Side-chain preferences of a minibinder against a DUF3892 domain-containing protein

The site on this DUF3892 domain-containing protein poses a problem of mixed chemistry. Nonpolar side chains on its strands and loops lie close to charged and hydroxyl-bearing ones, so a binder has to cover the former without leaving the latter buried and unpaired. All structures and outcomes below are computed rather than measured, and real binding may differ.

Target sequence: MKATKIKMKPSCYISNNLVEIDEIFVIGCGNEGFFKKEVLHDYLLKNPCSIQVNIAPFPDLFPVVSSNNEKYVRSEPNSTTRDNLLSLPRT

Starting binder, a 72-residue minibinder: QHYNFSKKMIKKVEDVLAKNPKLRKMYDKLKAKRIKKMKKEFAEFTAAFAKHLDNDSENDEFFKLMWYILRQ

Predicted structure:
Amino acid sequence: MKATKIKMKPSCYISNNLVEIDEIFVIGCGNEGFFKKEVLHDYLLKNPCSIQVNIAPFPDLFPVVSSNNEKYVRSEPNSTTRDNLLSLPRT
Amino acid sequence: QHYNFSKKMIKKVEDVLAKNPKLRKMYDKLKAKRIKKMKKEFAEFTAAFAKHLDNDSENDEFFKLMWYILRQ
Repeated sequence: MKATKIKMKPSCYISNNLVEIDEIFVIGCGNEGFFKKEVLHDYLLKNPCSIQVNIAPFPDLFPVVSSNNEKYVRSEPNSTTRDNLLSLPRT
Repeated sequence: QHYNFSKKMIKKVEDVLAKNPKLRKMYDKLKAKRIKKMKKEFAEFTAAFAKHLDNDSENDEFFKLMWYILRQ
């Protein structure tokens, strides 16, 4: 599956903080739509590396938790500056 | 350019592992095995460690440090 777009929390449209992503649009295998980051977090715990960012080199998404116990997701580290969720189009 | 991990982050990881036997056990298991197969356990470890981190900048540095130490 691929992450193709992000929706930020209300009043956070220009944020560069991953934790302020509210929903992520995921495509693949008939499961197309916006999903809450918490739902994707729990899915990725059970299904590791099943979702990539749709920007080359297609880094895997990983479930993470903030210091405030908020579930979210991040991309794996790579050598490019444009390979994380925050580089996706925002709606 | 090389990832440059601070001595402060390295010490924080050592201190947290020293105080948290469950996290220590998870870390040792990840370190002892050759691990393309341990991606779920890696995600569980980093998620469980998160409450010991102060902000998103530390979370990012921690994740990258673990990624390079524990990934093969």

The starting binder meets the target mainly through its third and fourth helices. Each step mutates the parent sequence, meaning the best binder so far, and is compared with it.

Step 1. Asp60Glu lengthens an acidic side chain in helix 4 that forms a salt bridge with target Arg74. The mutation is predicted to strengthen binding to the target. Glu60 keeps the bridge and adds a hydrogen bond to target Tyr72, probably because the extra methylene brings both partners within reach. Helix 3 also shifts its contacts, with binder Ala43 and Ala50 packing less closely. Glu60 is carried forward.

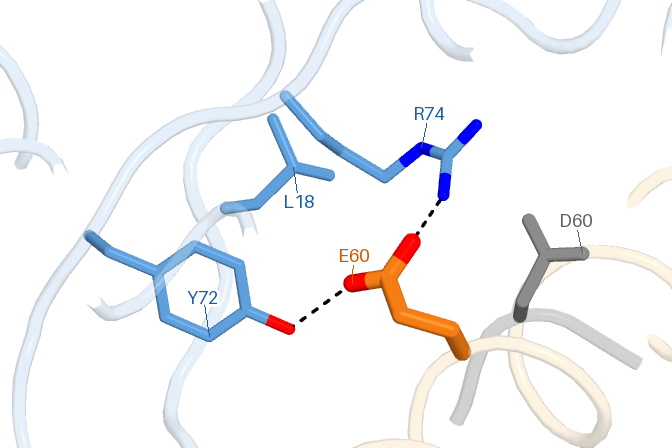
Asp60Glu beside target Leu18, Tyr72 and Arg74, with the old side chain in gray, the new one in orange and target residues in blue. The close-ups each come from a single predicted structure, whose polar contacts are dashed; the text goes by what most predictions agree on, which may be fewer bonds.

Step 2. Ala43Val enlarges a helix 3 residue that only grazes target Leu45 and Pro63. In the model, it probably impairs binding, and it is dropped. Val43 packs against target Leu45, Phe62 and Pro63, but binder Lys39 loses target Phe62, and binder Asp56 trades target Asn17 for Ser67. The added bulk may displace the binder enough to outweigh the local gain.

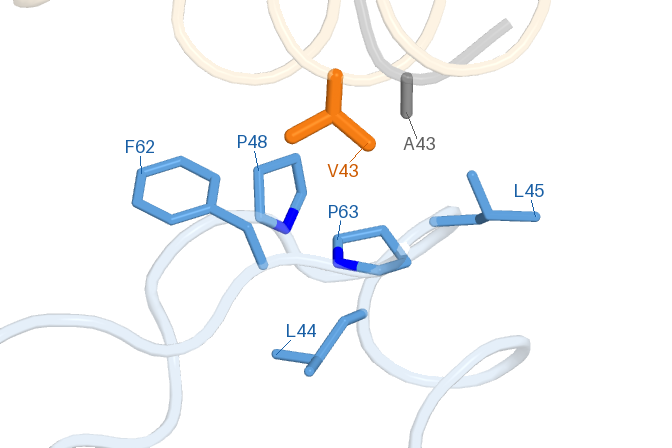
Ala43Val with target Leu44, Leu45, Pro48, Phe62 and Pro63.

Step 3. Leu53Ala trims a loop residue at the edge of target Ser67, while Glu60Val replaces the partner of target Tyr72 and Arg74. With the parent sequence as the baseline, the pair sharply lowers predicted affinity and is discarded. No reliable binding pose emerges. Valine cannot form a salt bridge, which is a plausible cause, although either mutation could be responsible.

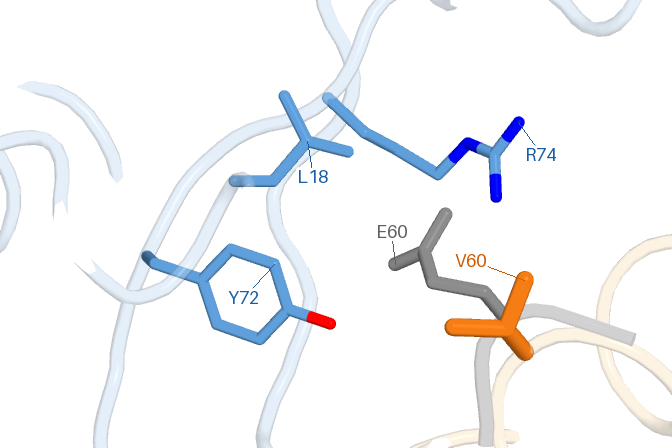
Glu60Val with target Leu18, Tyr72 and Arg74.

Step 4. Ala47Trp changes a helix 3 residue resting on target Val65, and Glu60Gln neutralizes the side chain that pairs with target Tyr72 and Arg74. Together they are predicted to weaken binding greatly, and neither is kept. The binder's placement becomes uncertain. Tryptophan may not fit where a methyl group sat, and glutamine lacks the charge that complements arginine, but these effects cannot be separated.

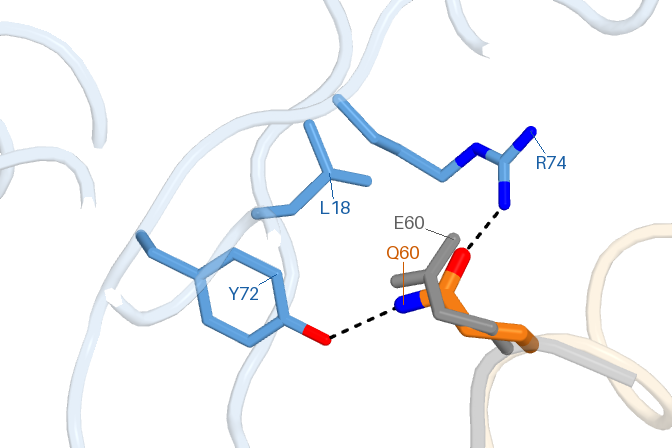
Glu60Gln with target Leu18, Tyr72 and Arg74.

Step 5. Asn59Ala removes an amide that hydrogen bonds to target Tyr72 and the backbone of target Val65. It comes with Phe63Tyr, also in helix 4, at a ring packed against target Phe62, Val64, Arg74 and Pro77. The computation indicates that the pair probably impairs binding severely, so the parent sequence stands. The complex has no well-defined arrangement. Lost hydrogen bonds, a buried hydroxyl or both could account for this.

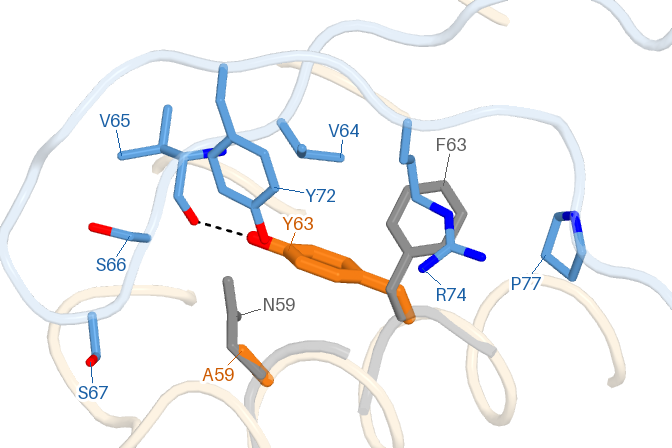
Phe63Tyr and Asn59Ala with target Val64, Val65, Ser66, Ser67, Tyr72, Arg74 and Pro77.

Step 6. Glu60Met, made alone, puts an uncharged chain in place of the carboxylate bound to target Tyr72 and Arg74. Relative to the parent sequence, it lowers predicted affinity by a wide margin and is rejected. The binder cannot be positioned with any certainty. Methionine has ample reach, so length alone seems insufficient: this position appears to need a negative charge, consistent with steps 3 and 4.

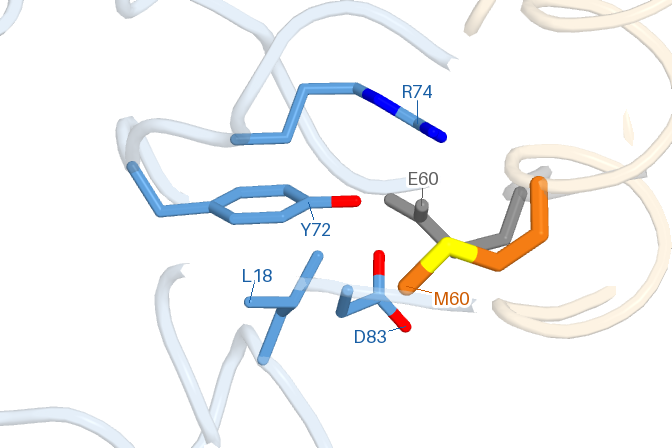
Glu60Met with target Leu18, Tyr72, Arg74 and Asp83.

Step 7. Leu53Gln makes a polar residue of the loop leucine that brushes target Ser67. It is expected to weaken binding drastically and is not retained. No dependable pose remains, which so marginal a contact does not explain. A nonpolar side chain here may support the binder's own loop between helices 3 and 4.

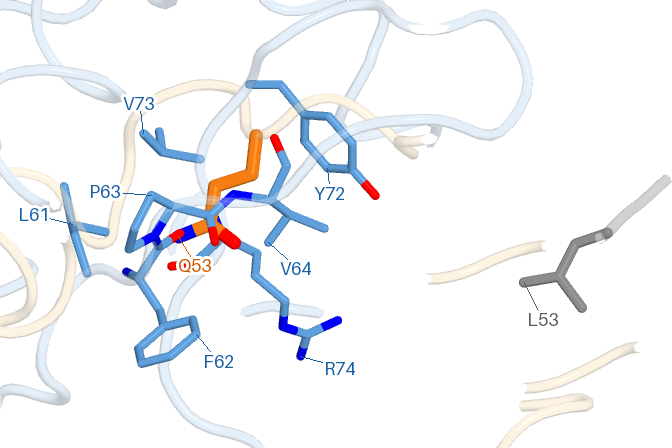
Leu53Gln, with the variant laid onto the earlier design's pose, shown with target Leu61, Phe62, Pro63, Val64, Tyr72, Val73 and Arg74.

Step 8. Ala50Ser adds a hydroxyl to a helix 3 residue in faint contact with target Val65, Ser66 and Ser67. By prediction, it probably impairs binding, and alanine stays. Ser50 does hydrogen bond to the backbone of target Val65. That bond may not repay the cost of taking the hydroxyl out of water, and serine also favors a helix less than alanine does.

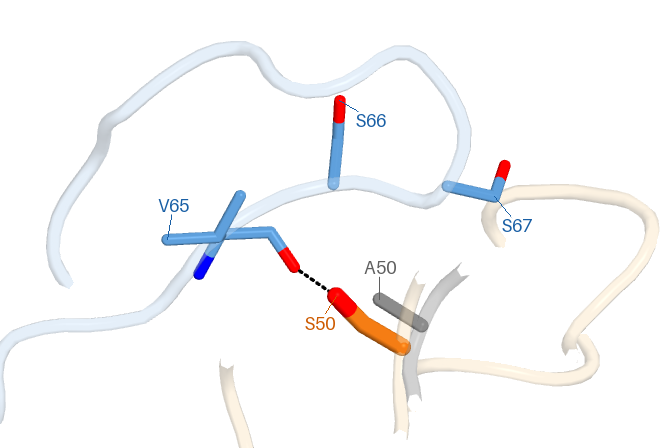
Ala50Ser with target Val65, Ser66 and Ser67.

Step 9. Phe42Met and Lys51Arg both alter helix 3, where Phe42 has no consistent target contact in this parent sequence and Lys51 just reaches target Ser67. Against that baseline, the pair lowers computed affinity and is set aside. Met42 packs against target Phe62, while Arg51 remains peripheral. These contacts account for neither the decline nor which mutation causes it.

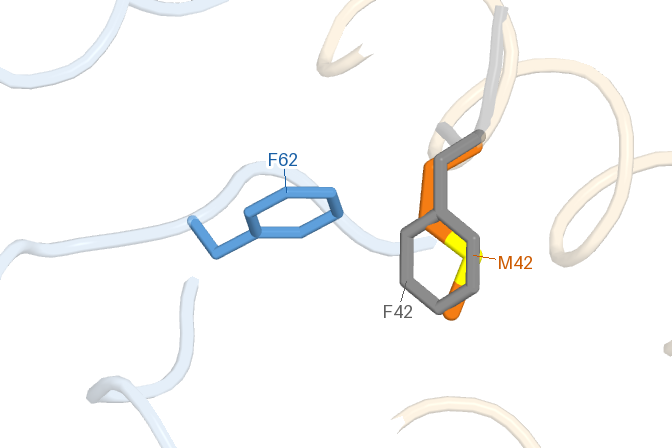
Phe42Met with target Phe62.

Step 10. Gln1Ser shortens the terminal residue lying against target Ser79. Asp56Ser shortens a helix 4 residue that hydrogen bonds to target Asn17 and packs against it and Val19. The combination is predicted to weaken binding and is dropped. Ser1 has no lasting contact, and Ser56 keeps the hydrogen bond without the packing. Binder Asn59 also moves from target Val65 and Tyr72 to Ser66 and Ser67. Reduced coverage at either site could contribute.

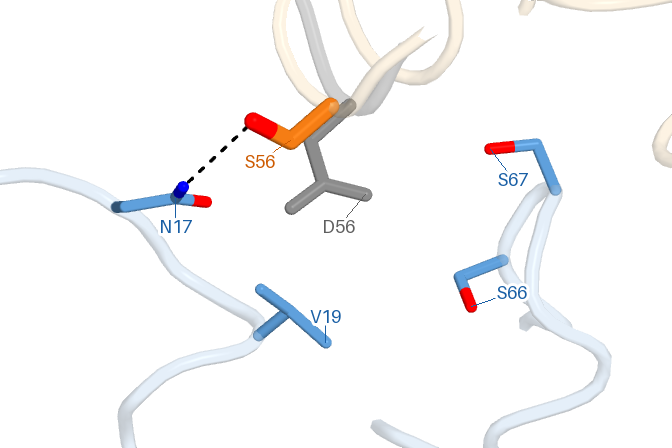
Asp56Ser with target Asn17, Val19, Ser66 and Ser67.

Step 11. Phe63Met substitutes a flexible chain for the ring seated among target Phe62, Val64, Arg74 and Pro77. As modelled, it probably impairs binding to a large degree, and it is discarded. The binder finds no convincing position. Nonpolar character alone is evidently not enough, perhaps because an unbranched chain fills this space poorly.

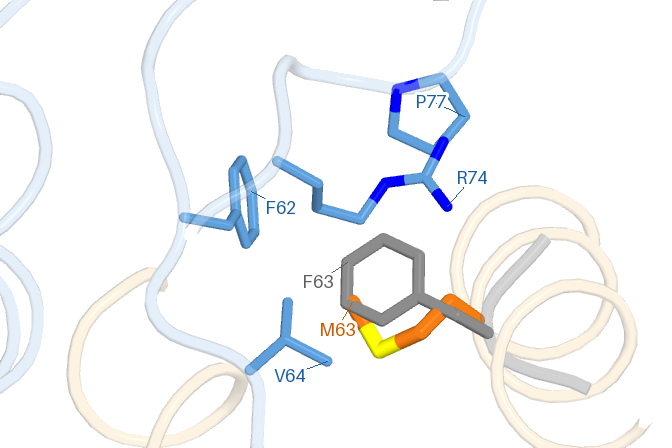
Phe63Met with target Phe62, Val64, Arg74 and Pro77.

Step 12. Phe63Leu replaces the same ring, with the same target neighbors, by a branched aliphatic group. Compared with the parent sequence, it lowers predicted affinity, though less than methionine does, and phenylalanine stays. Leu63 packs only against target Val64, and binder Lys39 loses target Phe62. In this background, the smaller side chain seems to leave part of the patch uncovered.

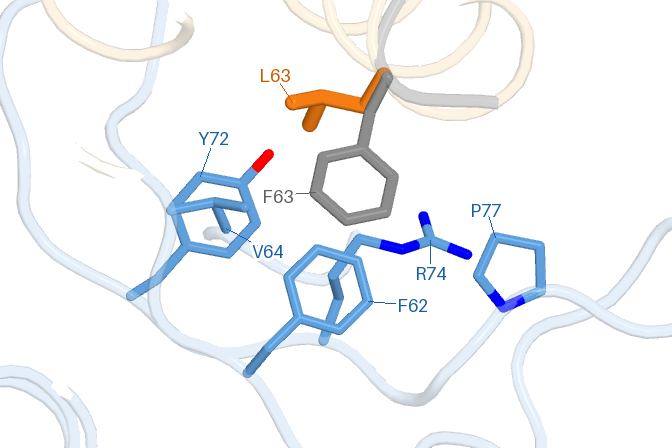
Phe63Leu with target Phe62, Val64, Tyr72, Arg74 and Pro77.

Step 13. Leu53Phe enlarges the loop residue bordering target Ser67, and Trp67Tyr changes a helix 4 ring that lies against target Phe62, Glu76 and Pro77. The pair is predicted to strengthen binding, and both mutations are carried forward. Tyr67 preserves the packing and adds a hydrogen bond to target Glu76, while Phe53 remains marginal. Binder Asp56 gains a hydrogen bond to target Ser67, although binder Asn59 loses its bond to target Tyr72 and some packing is lost. The gain could come from either mutation.

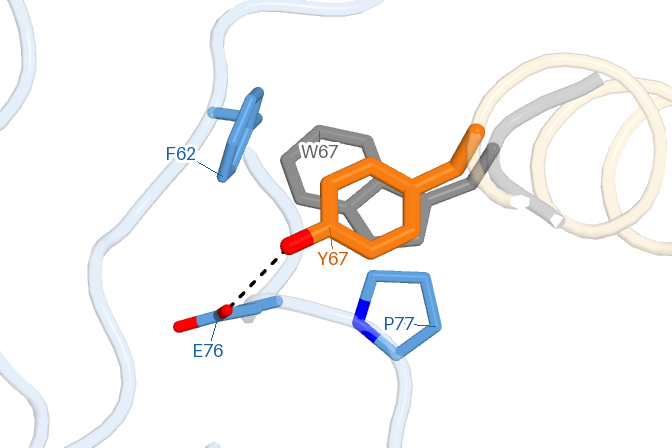
Trp67Tyr with target Phe62, Glu76 and Pro77.

Step 14. Asn55Asp charges a loop residue on the fringe of target Ser67, and Glu60Pro replaces the glutamate engaged with target Tyr72 and Arg74. According to the model, they probably impair binding heavily, and both are rejected. No trustworthy pose results. Proline removes the carboxylate and tends to distort helices, making it the likelier cause, although Asn55Asp is not tested alone.

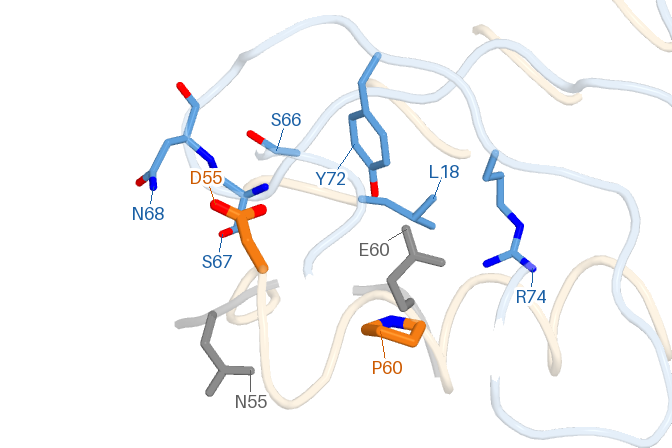
Asn55Asp and Glu60Pro, with the variant laid onto the earlier design's pose, shown with target Leu18, Ser66, Ser67, Asn68, Tyr72 and Arg74.

Step 15. Lys39Leu changes a helix 3 residue packed against target Pro48 and Cys49, while Phe63Asp puts an acid in place of the ring contacting target Phe62, Val64, Arg74 and Pro77. Predicted affinity falls far below the baseline of the parent sequence, which is retained. The binding arrangement is left unresolved. Burying a charge on a largely nonpolar patch is probably costly even near an arginine, but Lys39Leu may share the blame.

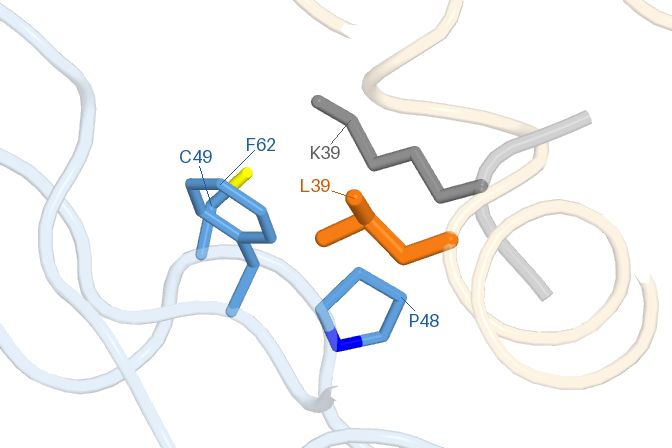
Lys39Leu with target Pro48, Cys49 and Phe62.

Step 16. Met38Ala shortens a loop residue just before helix 3 that has no regular contact with the target. It is expected to strengthen binding and joins the parent sequence. Ala38 also stays clear of the target, so the contacts offer no explanation. An effect on the binder's own conformation is possible.

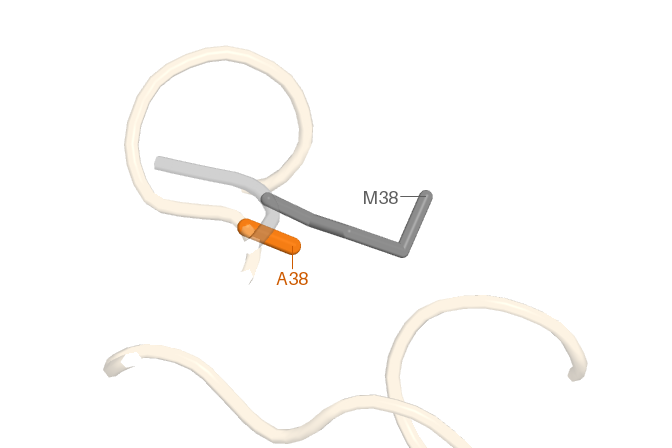
Met38Ala, with no target residue close enough to be drawn.

Step 17. Phe63Leu returns, at the ring touching target Phe62, Val64, Arg74 and Pro77. This time it accompanies Tyr67Phe, at the ring that packs on target Phe62, Glu76 and Pro77 and hydrogen bonds to Glu76. In the prediction, the pair probably improves binding, and both are kept. Leu63 contacts target Val64 and Arg74, and Phe67 retains its packing without the hydrogen bond. Binder Ile35 now reaches target Phe62, and binder Arg71 bonds to the backbone of target Pro77. The contrast with step 12 suggests that leucine's value depends on the surrounding sequence, though neither mutation can be credited alone.

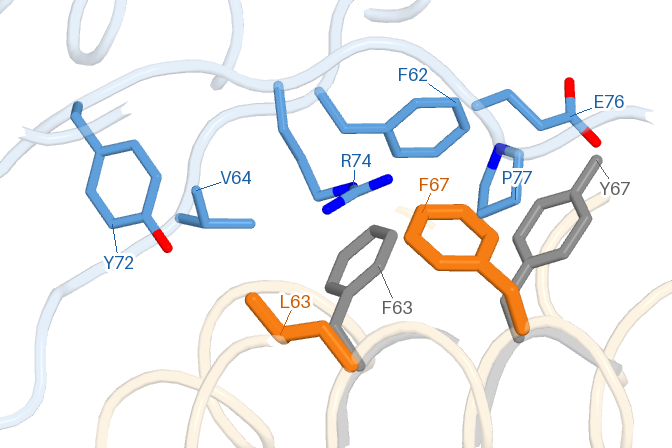
Tyr67Phe and Phe63Leu with target Phe62, Val64, Tyr72, Arg74, Glu76 and Pro77.

Step 18. Phe53Leu restores the original loop residue at a position that only skims target Ser67. With the parent sequence as the baseline, it greatly lowers predicted affinity, so Phe53 stays. Leu53 is equally peripheral, but hydrogen bonds from binder Asp56 to target Ser67 and from binder Arg71 to target Pro77 disappear, while binder Lys39 regains target Phe62. Phenylalanine may act indirectly, bracing the loop and positioning helix 4 better than leucine does in this background.

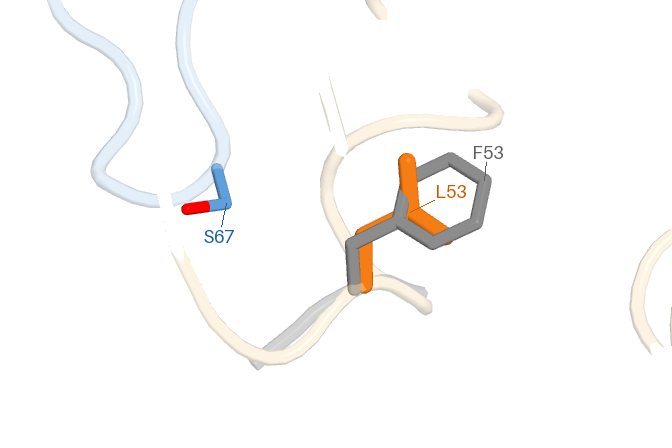
Phe53Leu with target Ser67.

Step 19. Phe67His introduces a smaller, polar ring where phenylalanine covers target Phe62, Glu76 and Pro77. It is predicted to weaken binding substantially and is not adopted. His67 keeps target Glu76 and Pro77 but loses Phe62. The contacts of binder Ile35 and Arg71 gained in step 17 also vanish, despite a new hydrogen bond from binder Lys64 to the backbone of target Thr81. Tryptophan, tyrosine and phenylalanine all reach target Phe62, suggesting that a larger, more hydrophobic ring is needed.

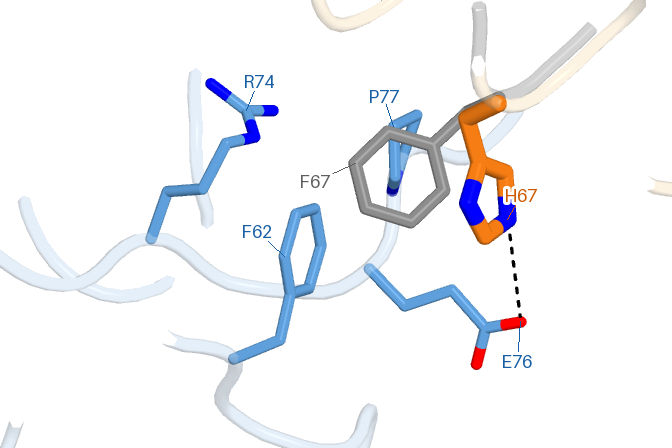
Phe67His with target Phe62, Arg74, Glu76 and Pro77.

The best design overall is the product of step 17, carrying Met38Ala, Leu53Phe, Asp60Glu, Phe63Leu and Trp67Phe relative to the start. It is predicted to bind far better than the starting binder, and its interface is modelled with confidence.

Final binder: QHYNFSKKMIKKVEDVLAKNPKLRKMYDKLKAKRIKKAKKEFAEFTAAFAKHFDNDSENEEFLKLMFYILRQ

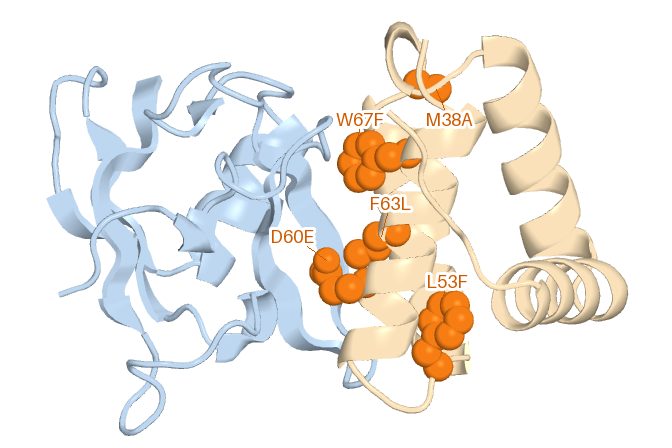
The whole final complex, with the target in pale blue, the binder in pale orange and side chains that differ from the start as orange spheres.

The predictions favor a binder whose helix 4 sets an acidic side chain beside a hydrophobic patch. Binder position 60 should be acidic, preferably glutamate, to engage target Arg74 and Tyr72. Position 67 suits a hydrophobic aromatic ring spanning target Phe62, Glu76 and Pro77. Position 63 takes phenylalanine or, in the final background with Phe67, leucine, against target Val64 and Arg74. Around this core, binder Asp56 hydrogen bonds to target Asn17 and Ser67, binder Asn59 to the backbone of target Val65, and binder Arg71 forms a salt bridge with target Glu76. Along helix 3, the predictions favor keeping alanine at positions 43 and 50. They also prefer Phe53 and Ala38, although these make little or no target contact.

The changes to avoid, on the same computed evidence, are loss of the charge at binder position 60, methionine at 63, histidine at 67 and glutamine at 53. Tyrosine or aspartate at 63 is also suspect, though each is tested only alongside another mutation. As Val43 and Ser50 show, a new local contact does not by itself improve predicted binding.